The target is a polyketide cyclase/dehydrase from Frankia. Its binding site brings together strands, loops and the start of a helix, forming a hydrophobic patch bordered by acidic side chains and exposed backbone.

Target sequence: MPQVSDDLVTDRPIEAVFDFAATAGHWPRWHPAARRVEGAVDRPARLGDRILEQVTVAGVDNTVTWTIVDCERPQRLAFTTDVDAGQVRIGYALAALADGRTRFRRTVDFPDLGPAFADAMRAQSVEGLANLARLLAEGGADPAPAAAADPVG

The starting minibinder, 69 residues long: PKYPPDLTPDQIYIALEMFGIDKAKEQIKEEYEAHGNEEGLAILEEQVAEARARKAERERKKREKAEQQ

Co-folded model of the target and the binder:
């Protein structure tokens, strides 16, 4: 069972980090494989949400459907998609550090599709986390939109 | 989506295992035919047959496991 895992540390509060990373509409801004997303994409994901994503991995285009299978805001999120060779699982794990910073860890479990695929997954994970760290550091990684007010709720 | 006309065997393998055998085959075949890539078409045919055999074996194992309780 091949796995890649990368983490970053940021000055942003844990809730802001979770909400940004868990909002699939932002994925194309930081993850190099993510081209376009549809579904529950304009707010942080919740358990049971489904997200359609157009991806390019190792030069190959694909469309996958993610299902959120675990969610405990702001500490963790997990989502899966089934492909012919098995399942891909992505997990976010966040921790508030003693100095007020946030550690964000992203882990991908994927089928054994040979070294070229594994190399691509590793490279994309490293690049994706570097991009996300940069967006968070720029203070603008437009946080998830404020929860829609319930003006007439 | 558009595939390049000269995918490597590893890229074809990945496409068949991730994208779905019939869909990936159709897209790759279309691109190879457009570029006259006869060698690529022969490789694709072999890899499709192998992918179908792997998928059939995974489905057989799933049925056996479900029957064991």

The binder's first helix lies against target residues Val60, Val83, Leu113 and Phe117, while its third helix reaches target Asp84. Every structure and binding effect here is computed, not measured. Each mutant is made from, and compared with, the best design so far, called the template.

What happens with G20Y and K55H? Binder Gly20, in a loop, only grazes target Asp84, while Lys55 on the third helix forms a salt bridge with it. The mutant is predicted to bind worse, and it cannot be placed reliably on the target. Mostly uncharged histidine may be a poor partner for aspartate, though a tyrosine crowding the loop could also be responsible.

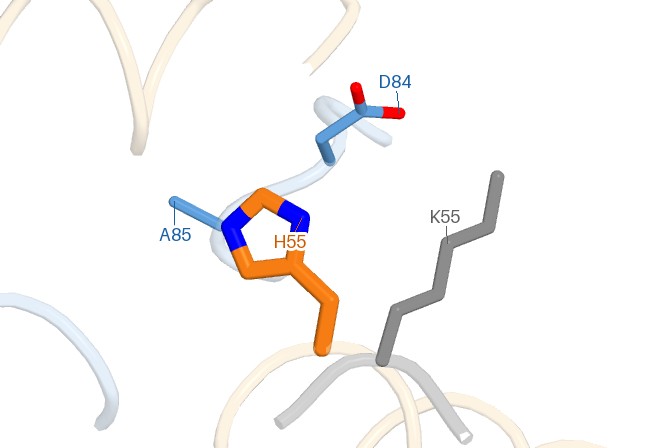
K55H near target Asp84 and Ala85, with the old side chain in gray, the new one in orange and target residues in blue. Each close-up shows one of several predicted models, with close polar atoms joined by dashes; only those that persist from model to model count as bonds in the text.

How does the first helix take E17F with F19L? Binder Glu17 makes backbone hydrogen bonds with target Asp84 and Ala85 and rests against Ala85 and Leu113; binder Phe19 lies on target Asn62. This pair is predicted to be deleterious. No dependable bound structure emerges, so the contacts cannot tell us which substitution matters.

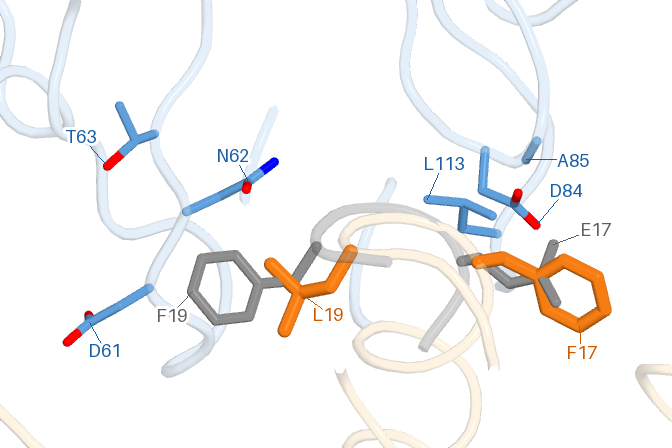
E17F and F19L beside target Asp61, Asn62, Asp84, Ala85 and Leu113.

What about F19Q alone, which trades the ring on target Asn62 for an amide? This mutant is expected to be a stronger binder, and it becomes the template. Gln19 only brushes target Asp61, Asn62 and Asp84, while binder Arg58 gains a salt bridge with Asp84. A polar side chain probably suits this polar edge of the site better than an aromatic ring does.

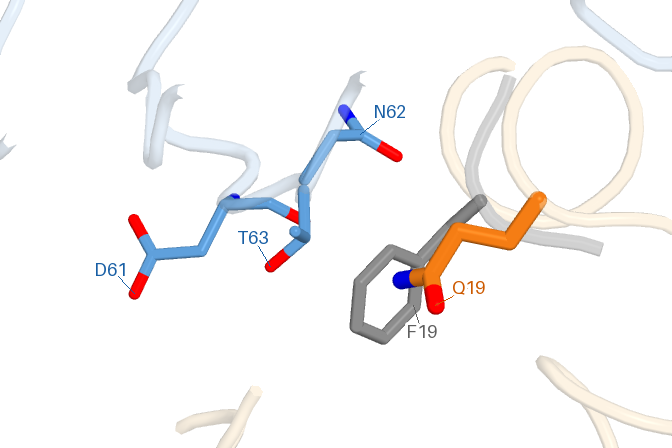
F19Q beside target Asp61, Asn62 and Thr63.

What do M18P and I21F do together? Binder Met18 nestles against target Asn62, Val83, Leu113 and Phe117 and shares a backbone hydrogen bond with Asp84, which binder Ile21, on the second helix, hardly reaches. The mutant is predicted to bind far worse, with no trustworthy placement. Proline is the likelier culprit, since it lacks methionine's reach and tends to distort helices, but the substitutions are not tested separately.

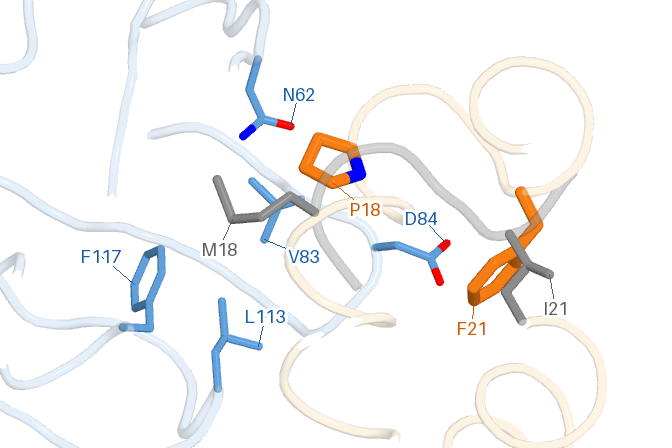
M18P and I21F laid onto the template's pose, with target Asn62, Val83, Asp84, Leu113 and Phe117.

How does L16W fare? Leu16, on the binder's first helix, makes only glancing contact with target Asp84. The substitution is predicted to be strongly deleterious, and the binding arrangement becomes uncertain. So slight a contact does not explain this; perhaps the bulky indole disrupts the packing of the binder's own helices.

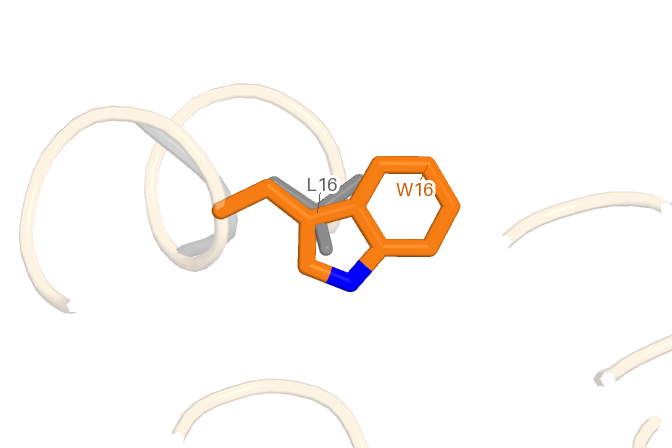
L16W, with no target residue close enough to be drawn.

What comes of pairing D10E with E17G? Binder Asp10 sits against target Ala116, while Glu17 touches target Leu113 and bonds through its backbone to Asp84 and Ala85. The mutant is predicted to bind better, so both substitutions enter the template. Glu10 now contacts target Pro115 as well as Ala116 and hydrogen bonds to the Ala116 backbone. Gly17 gives up Leu113 but keeps its backbone bonds, and binder Tyr3 loses a hydrogen bond to target Asp61. The gain may reflect longer reach at position 10, less negative charge near Asp84, or both.

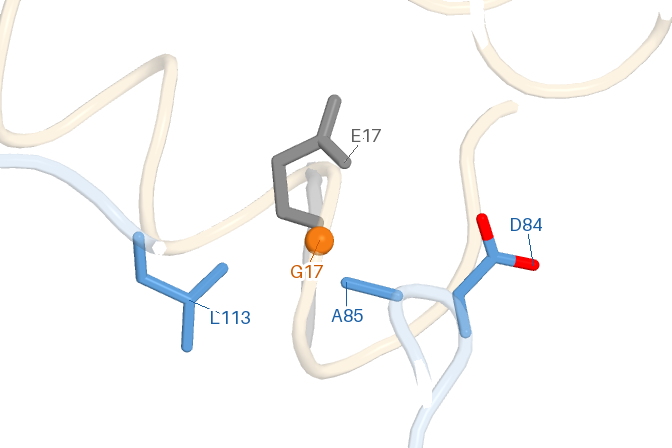
E17G beside target Asp84, Ala85 and Leu113.

Where do E10M and A15L lead? They replace binder Glu10, with its hold on target Pro115 and Ala116, and Ala15, which skims target Val60. A much weaker binder is expected. Met10 retains only the packing against Ala116. Leu15 now presses on Val60, but binder Gln11 loses its hydrogen bond to target Ala58, and Met18 parts from target Phe117. The larger leucine may lever the helix away from its other partners.

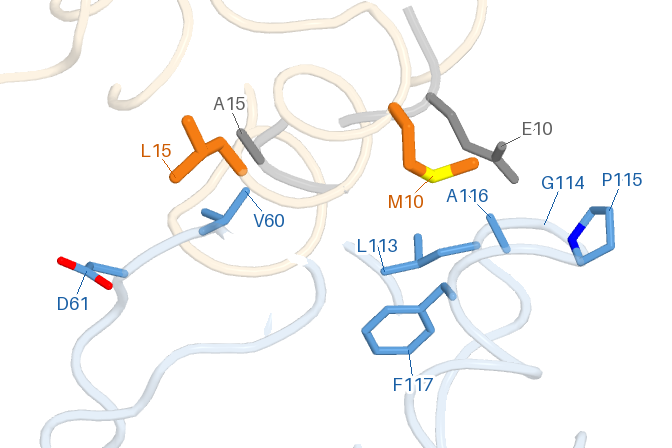
E10M and A15L with target residues including Val60, Pro115, Ala116 and Phe117.

What is the effect of G20H, at the binder's loop glycine that grazes target Asp84? It is predicted to be deleterious. His20 still hardly meets Asp84, and although binder Ile21 settles against that aspartate, Met18 loses its backbone hydrogen bond to it. Glycine may allow a turn that other residues find strained, which would also fit the mutant containing G20Y.

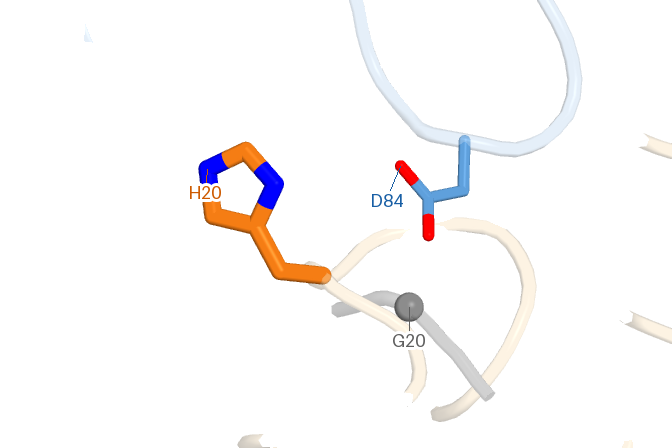
G20H beside target Asp84.

And if E10F is combined with K55H? In the template, Glu10 touches target Pro115 and hydrogen bonds to Ala116, and Lys55 pairs with target Asp84. This mutant is predicted to bind much worse and finds no convincing position on the target. Weakening polar anchors on both sides of the site is a plausible cause, though neither substitution is tried alone.

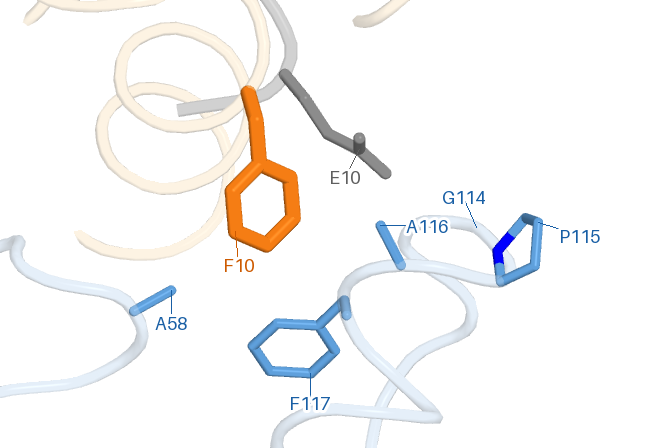
E10F near target Ala58, Gly114, Pro115, Ala116 and Phe117.

How does the site respond to G17M and M18F? Binder Gly17 bonds to the backbone of target Asp84 and Ala85, and Met18 spans target Asn62, Val83, Leu113 and Phe117. The result is expected to be a weaker binder. Yet Met17 adds packing against target Asp84, Ala85 and Leu113, and Phe18 extends to target Val64, while losing its backbone bond to Asp84. The broader contact does not explain the outcome; a rigid ring may simply fit less comfortably than flexible methionine.

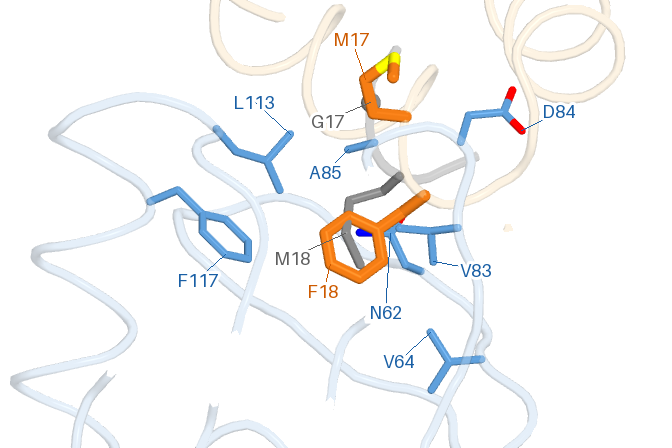
G17M and M18F among target Asn62, Val64, Val83, Asp84, Ala85, Leu113 and Phe117.

What follows from Y13R with K23Q? Binder Tyr13 leans on target Leu113, whereas Lys23, on the second helix, has no lasting target contact. The pair is predicted to be beneficial and is carried into the template. Arg13 keeps the Leu113 contact and adds a salt bridge to target Asp112 and a hydrogen bond to its backbone. Elsewhere, binder Arg58 gains a hydrogen bond to target Ala85, and Met18 loses its backbone bond to target Asp84. Arginine's long stem and charged tip seem well matched to a leucine beside an aspartate. Gln23 stays clear of the target, though it could contribute indirectly.

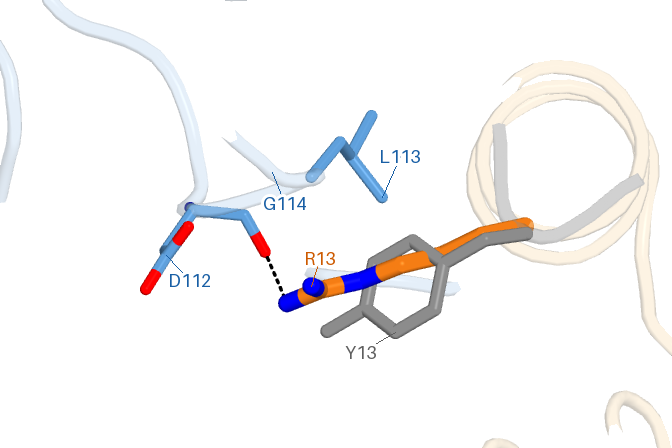
Y13R beside target Asp112, Leu113 and Gly114.

What do L16Q and R58E bring? Binder Leu16 lightly touches target Asp84, while Arg58 forms a salt bridge with it, hydrogen bonds to the backbone of Asp84 and Ala85, and lies against Ala85. The mutant is predicted to bind far worse, and its placement is unreliable. Glutamate probably repels Asp84, and a polar residue at position 16 may also unsettle the binder's fold.

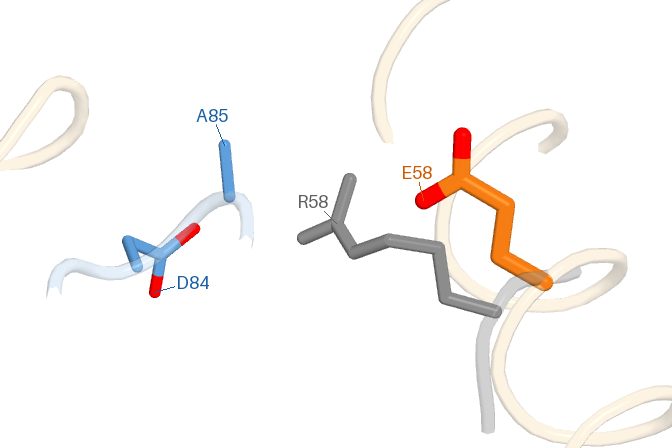
R58E laid onto the template's pose, beside target Asp84 and Ala85.

What about Q27L and A42K? Binder Gln27 and Ala42, on the second and third helices, make no consistent contact with the target. Together the substitutions are predicted to be neutral, and the template stays as it is. Neither new side chain engages the target. Binder Tyr3 and Glu10 pick up hydrogen bonds to the target backbone while Arg13 loses its salt bridge, changes that may offset each other.

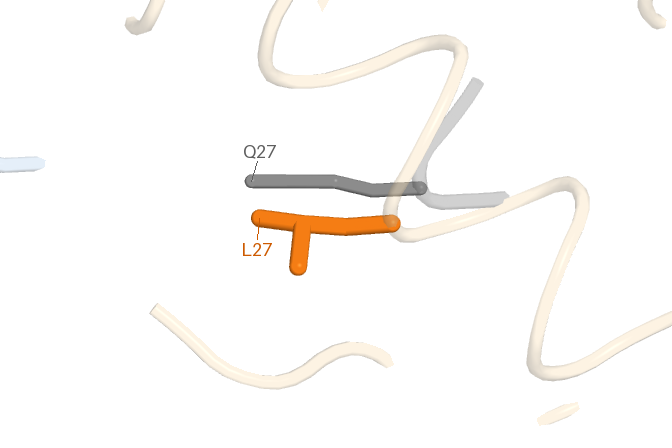
Q27L, with no target residue near enough to be shown.

How do R13L and M18Y play out? Binder Arg13 holds target Asp112 and Leu113, and Met18 covers target Asn62, Val83, Leu113 and Phe117. This mutant is expected to be a far weaker binder. It shifts on the target, leaving Leu13 scarcely in reach of Leu113 and Tyr18 against Asn62 alone, and binder Arg58 loses its hydrogen bond to the Asp84 backbone. Removing a charge pair and bringing a hydroxyl to a hydrophobic patch could both contribute.

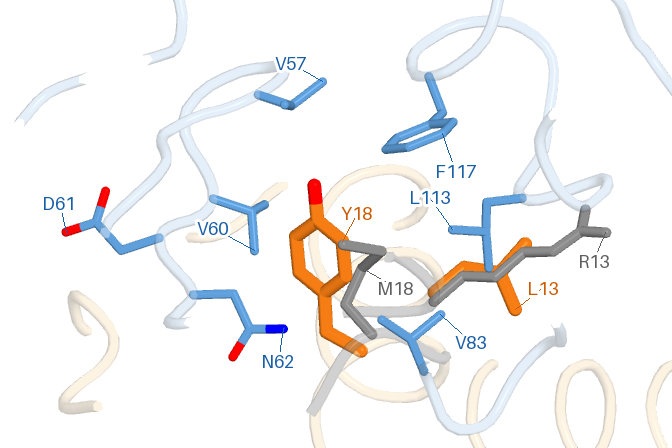
R13L and M18Y with target residues including Asn62, Val83, Leu113 and Phe117.

What happens when Q11A accompanies I14L? Binder Gln11 hydrogen bonds to the backbone of target Ala58 and rests on Val60, while Ile14 contacts target Val60 and Phe117. The combination is predicted to be highly deleterious. Ala11 is too short to keep the hydrogen bond. Leu14 adds target Val57 and binder Gln19 bonds to target Asn62, but Met18 loses its contact with Phe117. The missing anchor and altered packing may outweigh those additions.

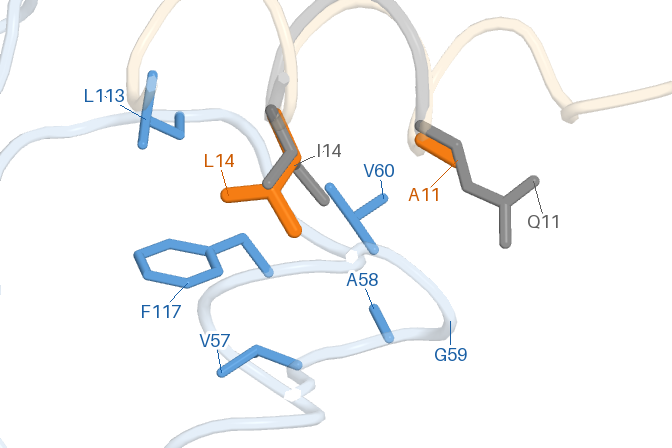
Q11A and I14L near target Val57, Ala58, Gly59, Val60, Leu113 and Phe117.

How does E10L fare alongside G20N? In the current template, Glu10 simply rests on target Ala116, and Gly20 brushes target Asp84. The mutant is predicted to bind much worse. Leu10 and Asn20 keep those same contacts, and binder Ile21 moves against Asp84, but Arg13 loses its salt bridge to target Asp112. The local contacts explain little, although the result echoes the other mutants with a hydrophobic residue at position 10 or no glycine at 20.

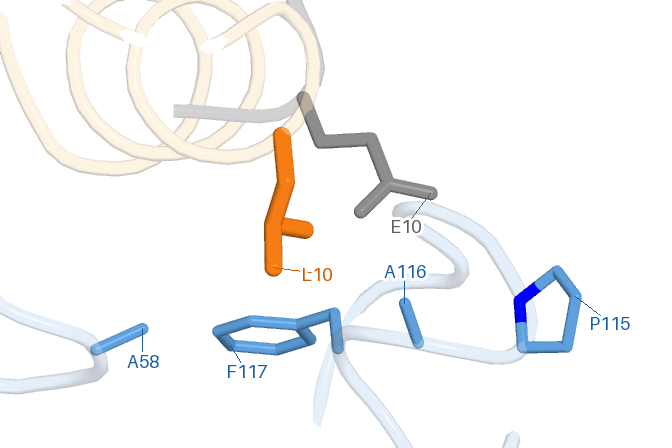
E10L near target Ala58, Pro115, Ala116 and Phe117.

The best design overall carries D10E, Y13R, E17G, F19Q and K23Q. It is predicted to bind far better than the starting design, with a confidently modelled interface.

Its sequence: PKYPPDLTPEQIRIALGMQGIDQAKEQIKEEYEAHGNEEGLAILEEQVAEARARKAERERKKREKAEQQ

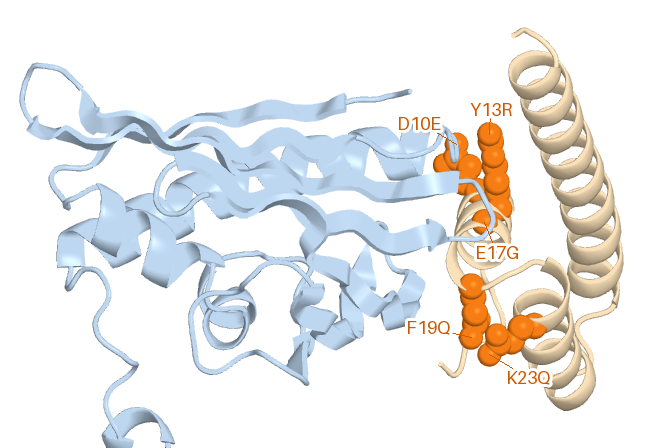
The whole final complex, with the target in pale blue, the binder in pale orange and side chains that differ from the start as orange spheres.

For this target, the predictions favor a snug hydrophobic center ringed by polar anchors. Binder Ile14 and flexible Met18 cover target Val60, Val83, Leu113 and Phe117. Positive side chains meet the acidic rim, with Arg13 at target Asp112, and Lys55 and Arg58 at target Asp84. Binder Gln11 offers an amide to the target's Ala58 backbone, and Gly17 bonds to the backbone of target Asp84 and Ala85 without needing a side chain. Glutamate at binder position 10, leucine at 16, polar glutamine at 19 and glycine at 20 complete the favored pattern.

The predictions disfavor hydrophobic residues at binder positions 10 and 17, added bulk at 15 or 16, proline or aromatic rings at 18, replacing Gly20, and removing the amide at 11 or the positive charges facing the aspartates. Most of those warnings come from paired substitutions, so they are less certain than the ones against L16W and G20H, which are each tested alone.